Mutating a minibinder against a Chitinophaga HscB domain protein

The target was the co-chaperone HscB C-terminal oligomerisation domain-containing protein from Chitinophaga.

Target sequence: MEYLDQLKGILEPGENFPLPELFKMEMLALTERLLELEMAASAEERAQFEKQVHELMGRQFLEVSEDIQAYARGKASLGQVTLLKEYYVKQKYCLRIMERLSTFASRDQVS

Starting binder sequence: QSRLEKKGERAAERVVEVDPGGKKLAEKLKKIVKRLVKKEKAGLITPEQIDRMIDIIDDPEDVLVLNISVDQIEKMFS

This is the structural model for those sequences.
């Protein structure tokens, strides 16, 4: 979360940033799992899914951790900025998945 | 035709409208929706669960198509 705040505004107004096909297919698979968890999932299944998403987000961060430093110091190259834009969009997508899962967990805890 | 089925069909159409090369993604989405509709017809999904599934599928900021504009992304998580 803190690192995403440093990237706020990195995308240009009106810019479309298409994501790789492989990432899109991966996200659709996570969305399918999220929909299945909505129907009937244990707290253990939800926690495992949450861990899976957090591990993915962590791997995405590690790919750009030095690029974020360069950007924060105003020294990022154009290529580094491009990588950080992709990272920013990917992280926002994963956070939305986590937000939806959190809503499910709250509802299921009421019994 | 149920709301879940109608919204799922529309979502798959948007995938191809946004990216004509996204047929494989749209086909996978159609299969997911078809499985959910079968469970809906079998009474295995509550009305509240259907509403939440529709919120995911029919998201106006439609992350499933993954080609949304920067403005939509920033508004979604601002």

All structures and binding effects described here were predicted by computer, and none was measured in a laboratory.

The first mutant carried K39Y, replacing a lysine in the binder's second helix that rested against target Met39. This sequence was predicted to bind more loosely than the starting design. It could not be placed reliably on the target, so no contacts explained the loss. The starting design remained the template, meaning the best design so far, which only an improved mutant would replace.

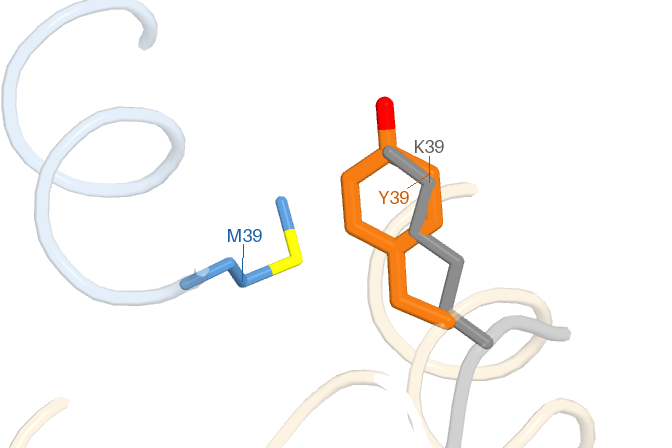
K39Y near target Met39, overlaid on the template's pose, with the old side chain gray, the new one orange and the target residue blue. Here and below, any dashes link polar atoms that lie close in one sampled model; some don't hold up in repeat predictions, and the text doesn't count them.

E48R reversed the charge of binder Glu48, a third-helix residue with no lasting target contact. Introduced into the template, it was neutral for predicted binding. Arg48 formed a salt bridge with target Asp108, and binder Glu61 gained one with target Arg96. Such pairs may earn little when water competes for the charges.

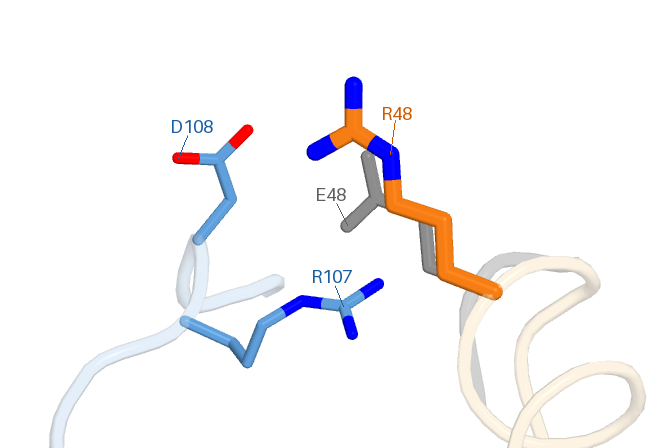
E48R beside target Arg107 and Asp108.

The next mutant combined K28L, L29F and L64M. Binder Lys28 and Leu29, in the second helix, touched target Leu28, while Leu64, in the third, touched target Thr31. The computed outcome was essentially no change. Both second-helix replacements still met target Leu28, and the new leucine also reached target Met25, but Met64 made no steady contact and the binder shifted. Gains and losses may have cancelled.

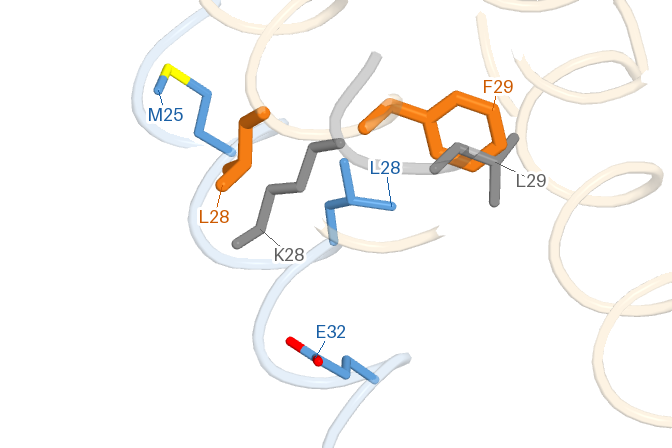
K28L and L29F with target Met25, Leu28 and Glu32.

I32V shortened binder Ile32, which leaned from the second helix onto target Leu28 and Glu32. This mutant was expected to bind about as avidly as the template. Valine kept both partners, suggesting that the missing carbon had contributed little.

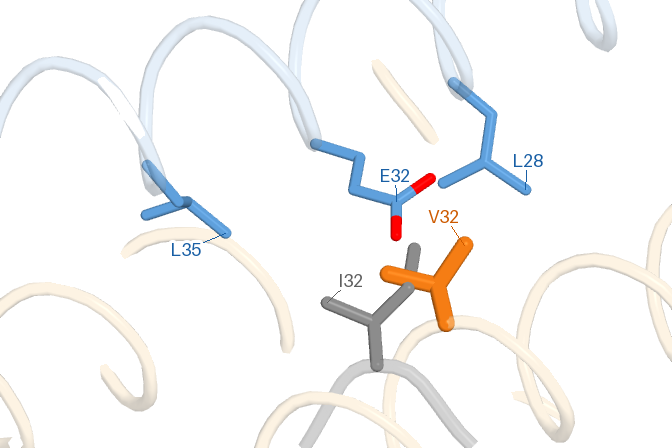
I32V among target Leu28, Glu32 and Leu35.

N67M, V70I and F77Y came together. Binder Asn67, in a loop, touched target Pro18. In the fourth helix, Val70 lay against target Leu11, Glu12 and Glu15, with a backbone hydrogen bond to the last, and Phe77 met target Lys92 and Arg96. Next to the template, the mutant was predicted to bind worse. Its position was uncertain, and no single mutation could be blamed.

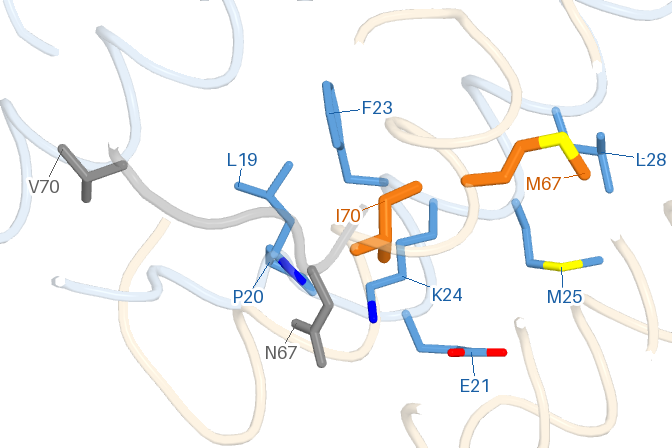
V70I and N67M overlaid on the template's pose, with target residues including Leu19, Phe23 and Lys24.

R52Q removed the charge of binder Arg52, a third-helix residue that formed a salt bridge with target Glu38, touched target Phe104 and sat near the like-charged target Arg107. When it was introduced, the modelled complex was far weaker. No dependable arrangement emerged, but losing the salt bridge plausibly cost more than easing the repulsion repaid.

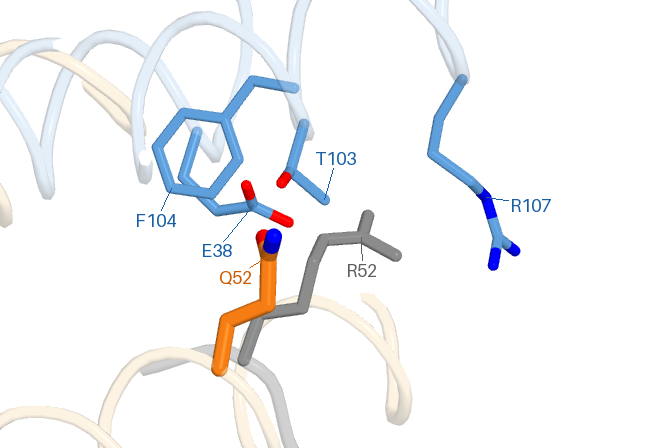
R52Q overlaid on the template's pose, near target Glu38, Phe104 and Arg107.

M53L, V63K and S69I followed. In the binder's third helix, Met53 contacted target Leu35, Glu38 and Met39, and Val63 contacted target Tyr93. Binder loop residue Ser69 only grazed target Glu15 and Asn16. The sequence containing all three was predicted to bind much more loosely, and no clear binding mode was found. Disturbed packing at 53 or a charge at 63 might have been responsible, but neither was tested alone.

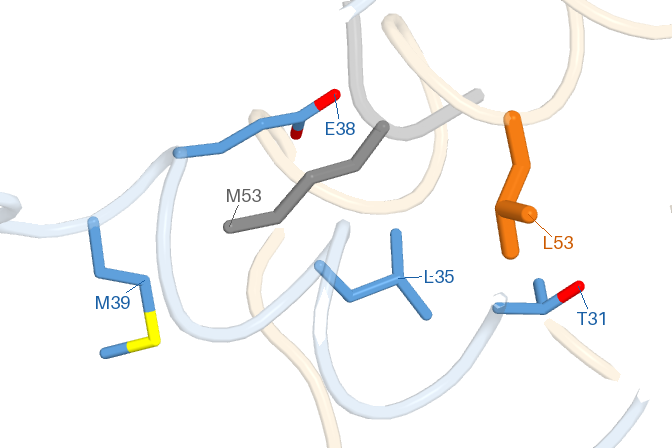
M53L with target Thr31, Leu35, Glu38 and Met39.

L36I moved the side-chain branch of binder Leu36, a second-helix neighbour of target Met39. In the template, this was a neutral change for computed binding. Isoleucine touched target Leu35 instead, apparently trading one hydrophobic contact for a comparable one.

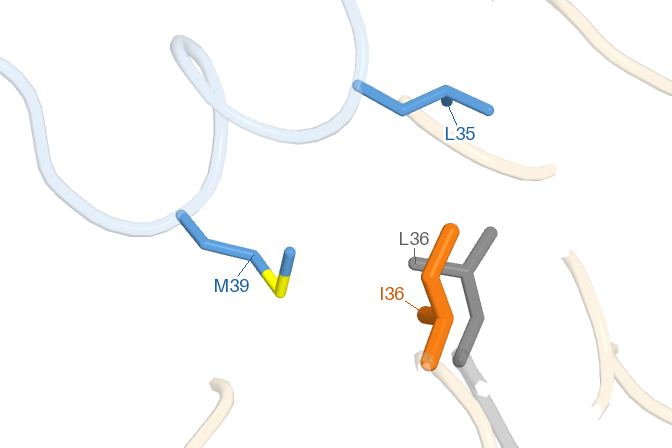
L36I beside target Leu35 and Met39.

R52K, S69I and V70I altered the binder's salt bridge partner for target Glu38 and two residues facing the target loop around Glu15. The predicted outcome was a steep decline, with no trustworthy structure to inspect. Lysine kept the charge, so arginine's reach and broad hydrogen-bonding tip may have mattered. However, both companion mutations had also appeared in mutants predicted to be weaker.

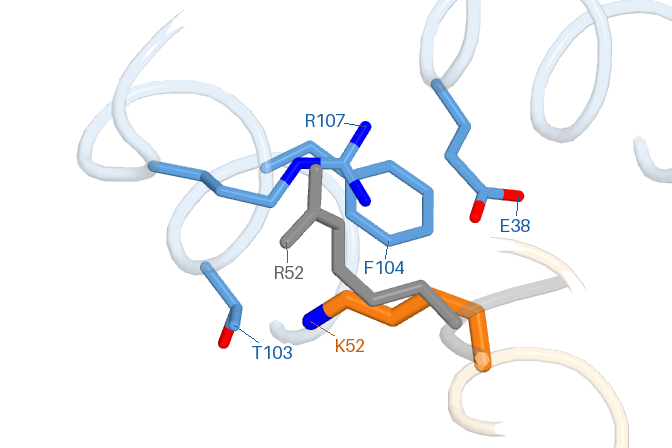
R52K near target Glu38, Phe104 and Arg107.

Another mutant joined I32R, I56Y and I68L. Binder Ile32 touched target Leu28 and Glu32, third-helix Ile56 nestled against target Leu34, Leu35 and Arg100, and loop residue Ile68 brushed target Asn16 and Phe17. This binder was expected to bind far less avidly than the template. Its placement was unresolved, so crowding by tyrosine or arginine remained only a guess.

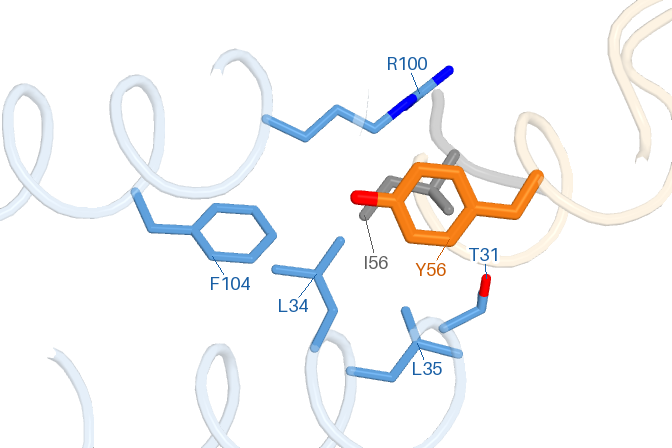
I56Y among target Leu34, Leu35, Arg100 and Phe104.

M76D put an acid in place of binder Met76, which lay along target Arg96 from the fourth helix. Compared with the template, the mutant was predicted to bind about equally well. Asp76 made a salt bridge with the same arginine, which probably made up for the lost packing.

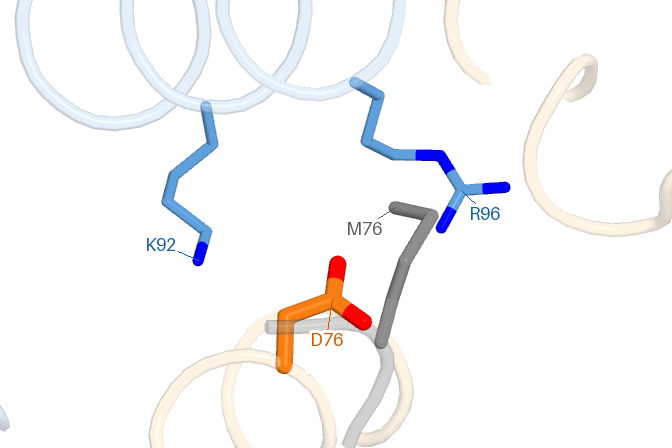
M76D with target Lys92 and Arg96.

K39F, V65E and E74K spanned three binder helices. Lys39 touched target Met39, Val65 scarcely reached target Lys24, and Glu74 sat against target Tyr88 and hydrogen-bonded to it. With these mutations, the computed complex was much weaker and had no well-defined geometry. An aromatic residue at 39 again accompanied a loss, although either new charge could have contributed.

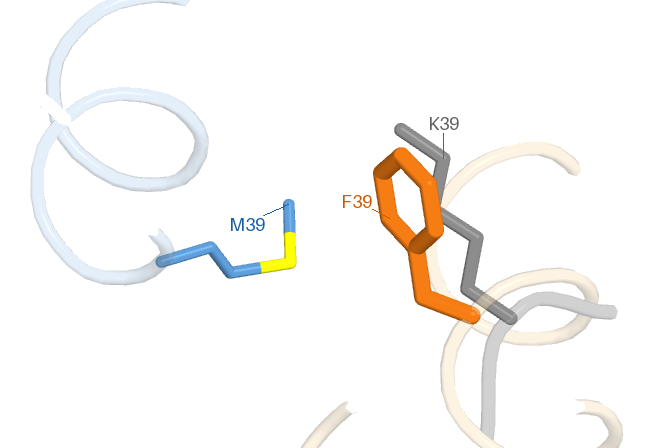
K39F beside target Met39.

R52L made a hydrophobic residue of the binder arginine that paired with target Glu38 and touched target Phe104. The resulting sequence was predicted to bind more loosely, and its contacts could not be established. Like glutamine, leucine cannot form a salt bridge, which again suggested that this pairing mattered.

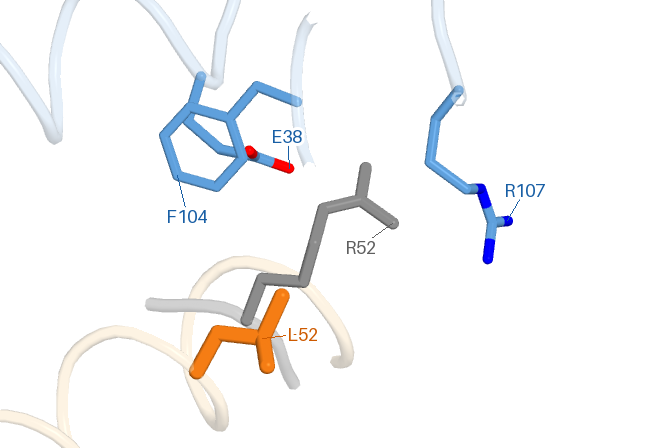
R52L overlaid on the template's pose, near target Glu38, Phe104 and Arg107.

S69Q, V70R and M76W enlarged binder Ser69 and Val70, beside the target loop around Glu15, and Met76, beside target Arg96. Introduced together, they were neutral for predicted binding. Gln69 hydrogen-bonded to target Asn16, Arg70 kept the backbone bond and reached target Pro13, and Trp76 spread over target Lys92, Tyr93 and Arg96. Losses elsewhere, including binder Gln49's hydrogen bond to the backbone of target Glu38, may have offset these gains.

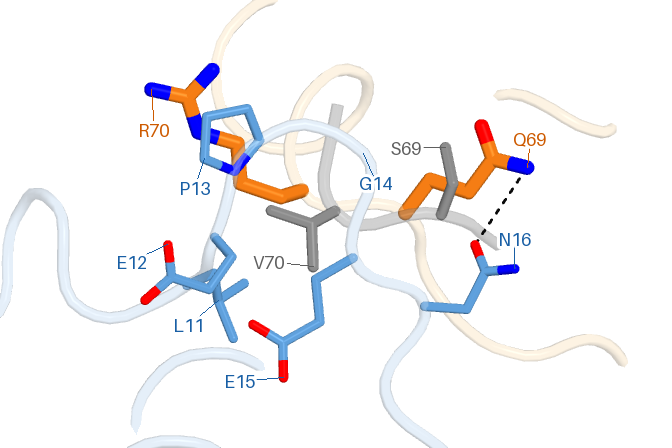
V70R and S69Q along the target stretch from Leu11 to Asn16.

The next mutant carried K39F, Q49D and I73Y. Binder Lys39 rested on target Met39, third-helix Gln49 hydrogen-bonded to the backbone of target Glu38 and Met39, and fourth-helix Ile73 touched target Val89 and Lys92. The modelled outcome was a large decline, with no settled placement to explain it. Aspartate cannot donate hydrogen bonds as glutamine does and might have repelled target Glu38, but either new aromatic ring could also have been at fault.

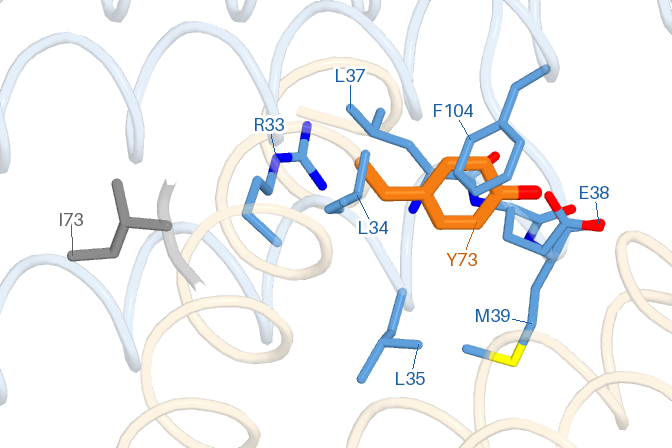
I73Y overlaid on the template's pose, with target residues including Leu34, Leu35, Glu38 and Met39.

I32M placed a flexible side chain where binder Ile32 met target Leu28 and Glu32. This mutant was expected to bind about as avidly as the template. Methionine kept both contacts, while binder Lys39 gained a salt bridge with target Glu36 and binder Lys28 left target Leu28. Together with I32V, this suggested that the position accepted several nonpolar shapes.

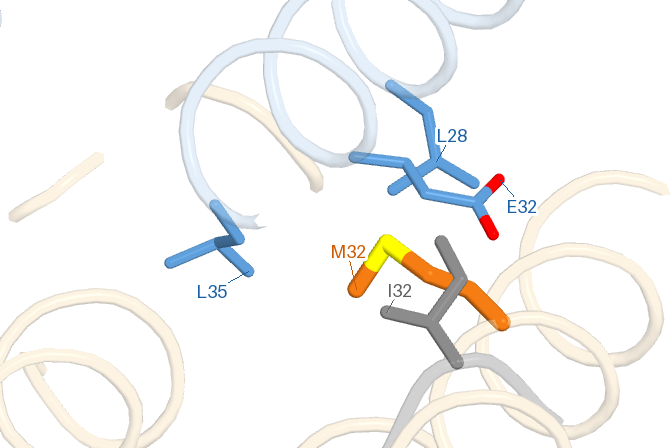
I32M among target Leu28, Glu32 and Leu35.

R35K, V70P and M76L were made together. Binder Arg35, in the second helix, formed a salt bridge with target Glu32, Val70 met the target loop at Leu11, Glu12 and Glu15, and Met76 touched target Arg96. The mutant was predicted to bind better than the template and replaced it, carrying all three mutations forward. Lys35 and Leu76 preserved the old contacts. Pro70, lacking an amide hydrogen, lost the backbone bond to target Glu15 but added contacts with target Pro13 and Gly14. Its rigid ring may have fitted the loop or steadied the fourth helix, though no mutant isolated its effect.

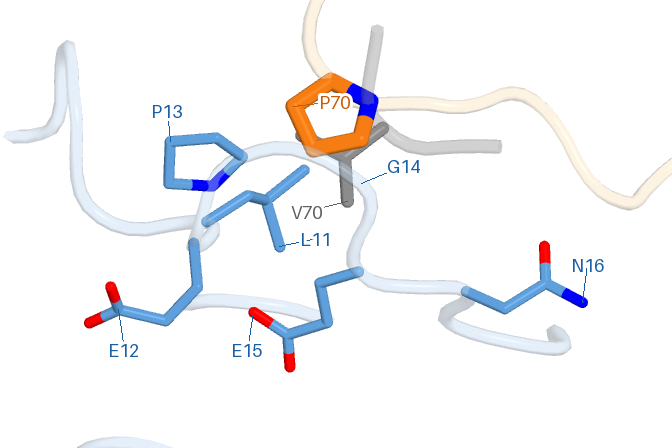
V70P along the target stretch from Leu11 to Asn16.

P60L replaced binder Pro60, a third-helix residue with no lasting target contact. When it was introduced, the predicted complex was far tighter, and this mutant became the template. Leu60 settled against target Leu28 and Thr31, and binder Leu64 gained a backbone hydrogen bond to target Lys24. A few contacts disappeared, including binder Asp19's salt bridge with that lysine. Leucine probably covered nonpolar surface that proline had left unused, and removing a proline from within the helix may also have made its backbone more regular.

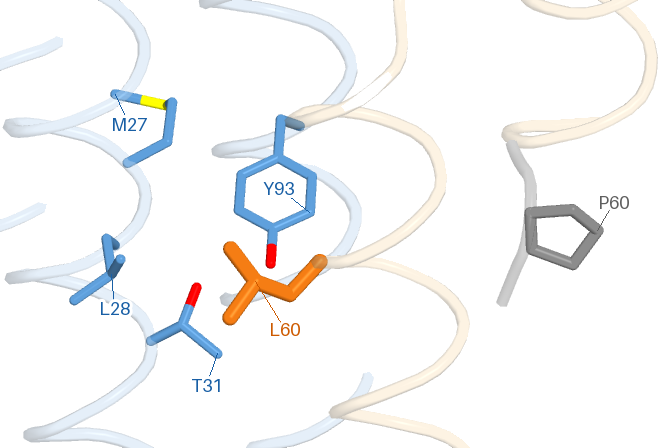
P60L among target Met27, Leu28, Thr31 and Tyr93, with the earlier binder overlaid on the new pose.

The best design overall carried R35K, P60L, V70P and M76L. It was predicted to bind far better than the starting design, and its interface was modelled with confidence.

Final binder sequence: QSRLEKKGERAAERVVEVDPGGKKLAEKLKKIVKKLVKKEKAGLITPEQIDRMIDIIDDLEDVLVLNISPDQIEKLFS

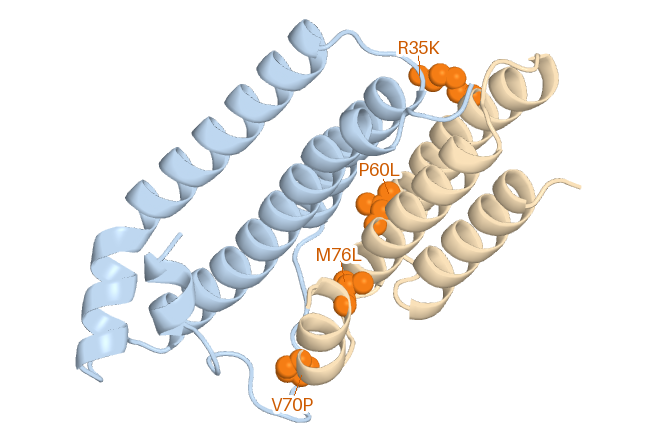
The whole final complex, with the target pale blue, the binder pale orange and the side chains that differ from the start as orange spheres.

The predictions favored a binder whose third helix laid nonpolar side chains along the target helix from Lys24 to Met39. Binder Met53, Ile56, Ile57, Leu60, Val63 and Leu64 formed that surface, and leucine in place of proline at 60 was the only gain traced to a single mutation. Polar contacts bordered it: binder Arg52 paired with target Glu38, binder Gln49 bonded to the nearby target backbone, and binder Asp59, never mutated, paired with target Arg96 and Arg100. Binder Lys35 facing target Glu32, Pro70 on the target loop and Leu76 were favored as a set.

Binder positions 32 and 36 tolerated similar nonpolar residues, and 76 accepted very different ones, while added salt bridges brought no predicted benefit by themselves. The predictions argued most clearly against replacing binder Arg52 or putting an aromatic residue at binder position 39. Tyrosine at 56 or 73 and new or reversed charges at 49, 63, 65 or 74 also warranted caution, although they were tested only alongside other mutations.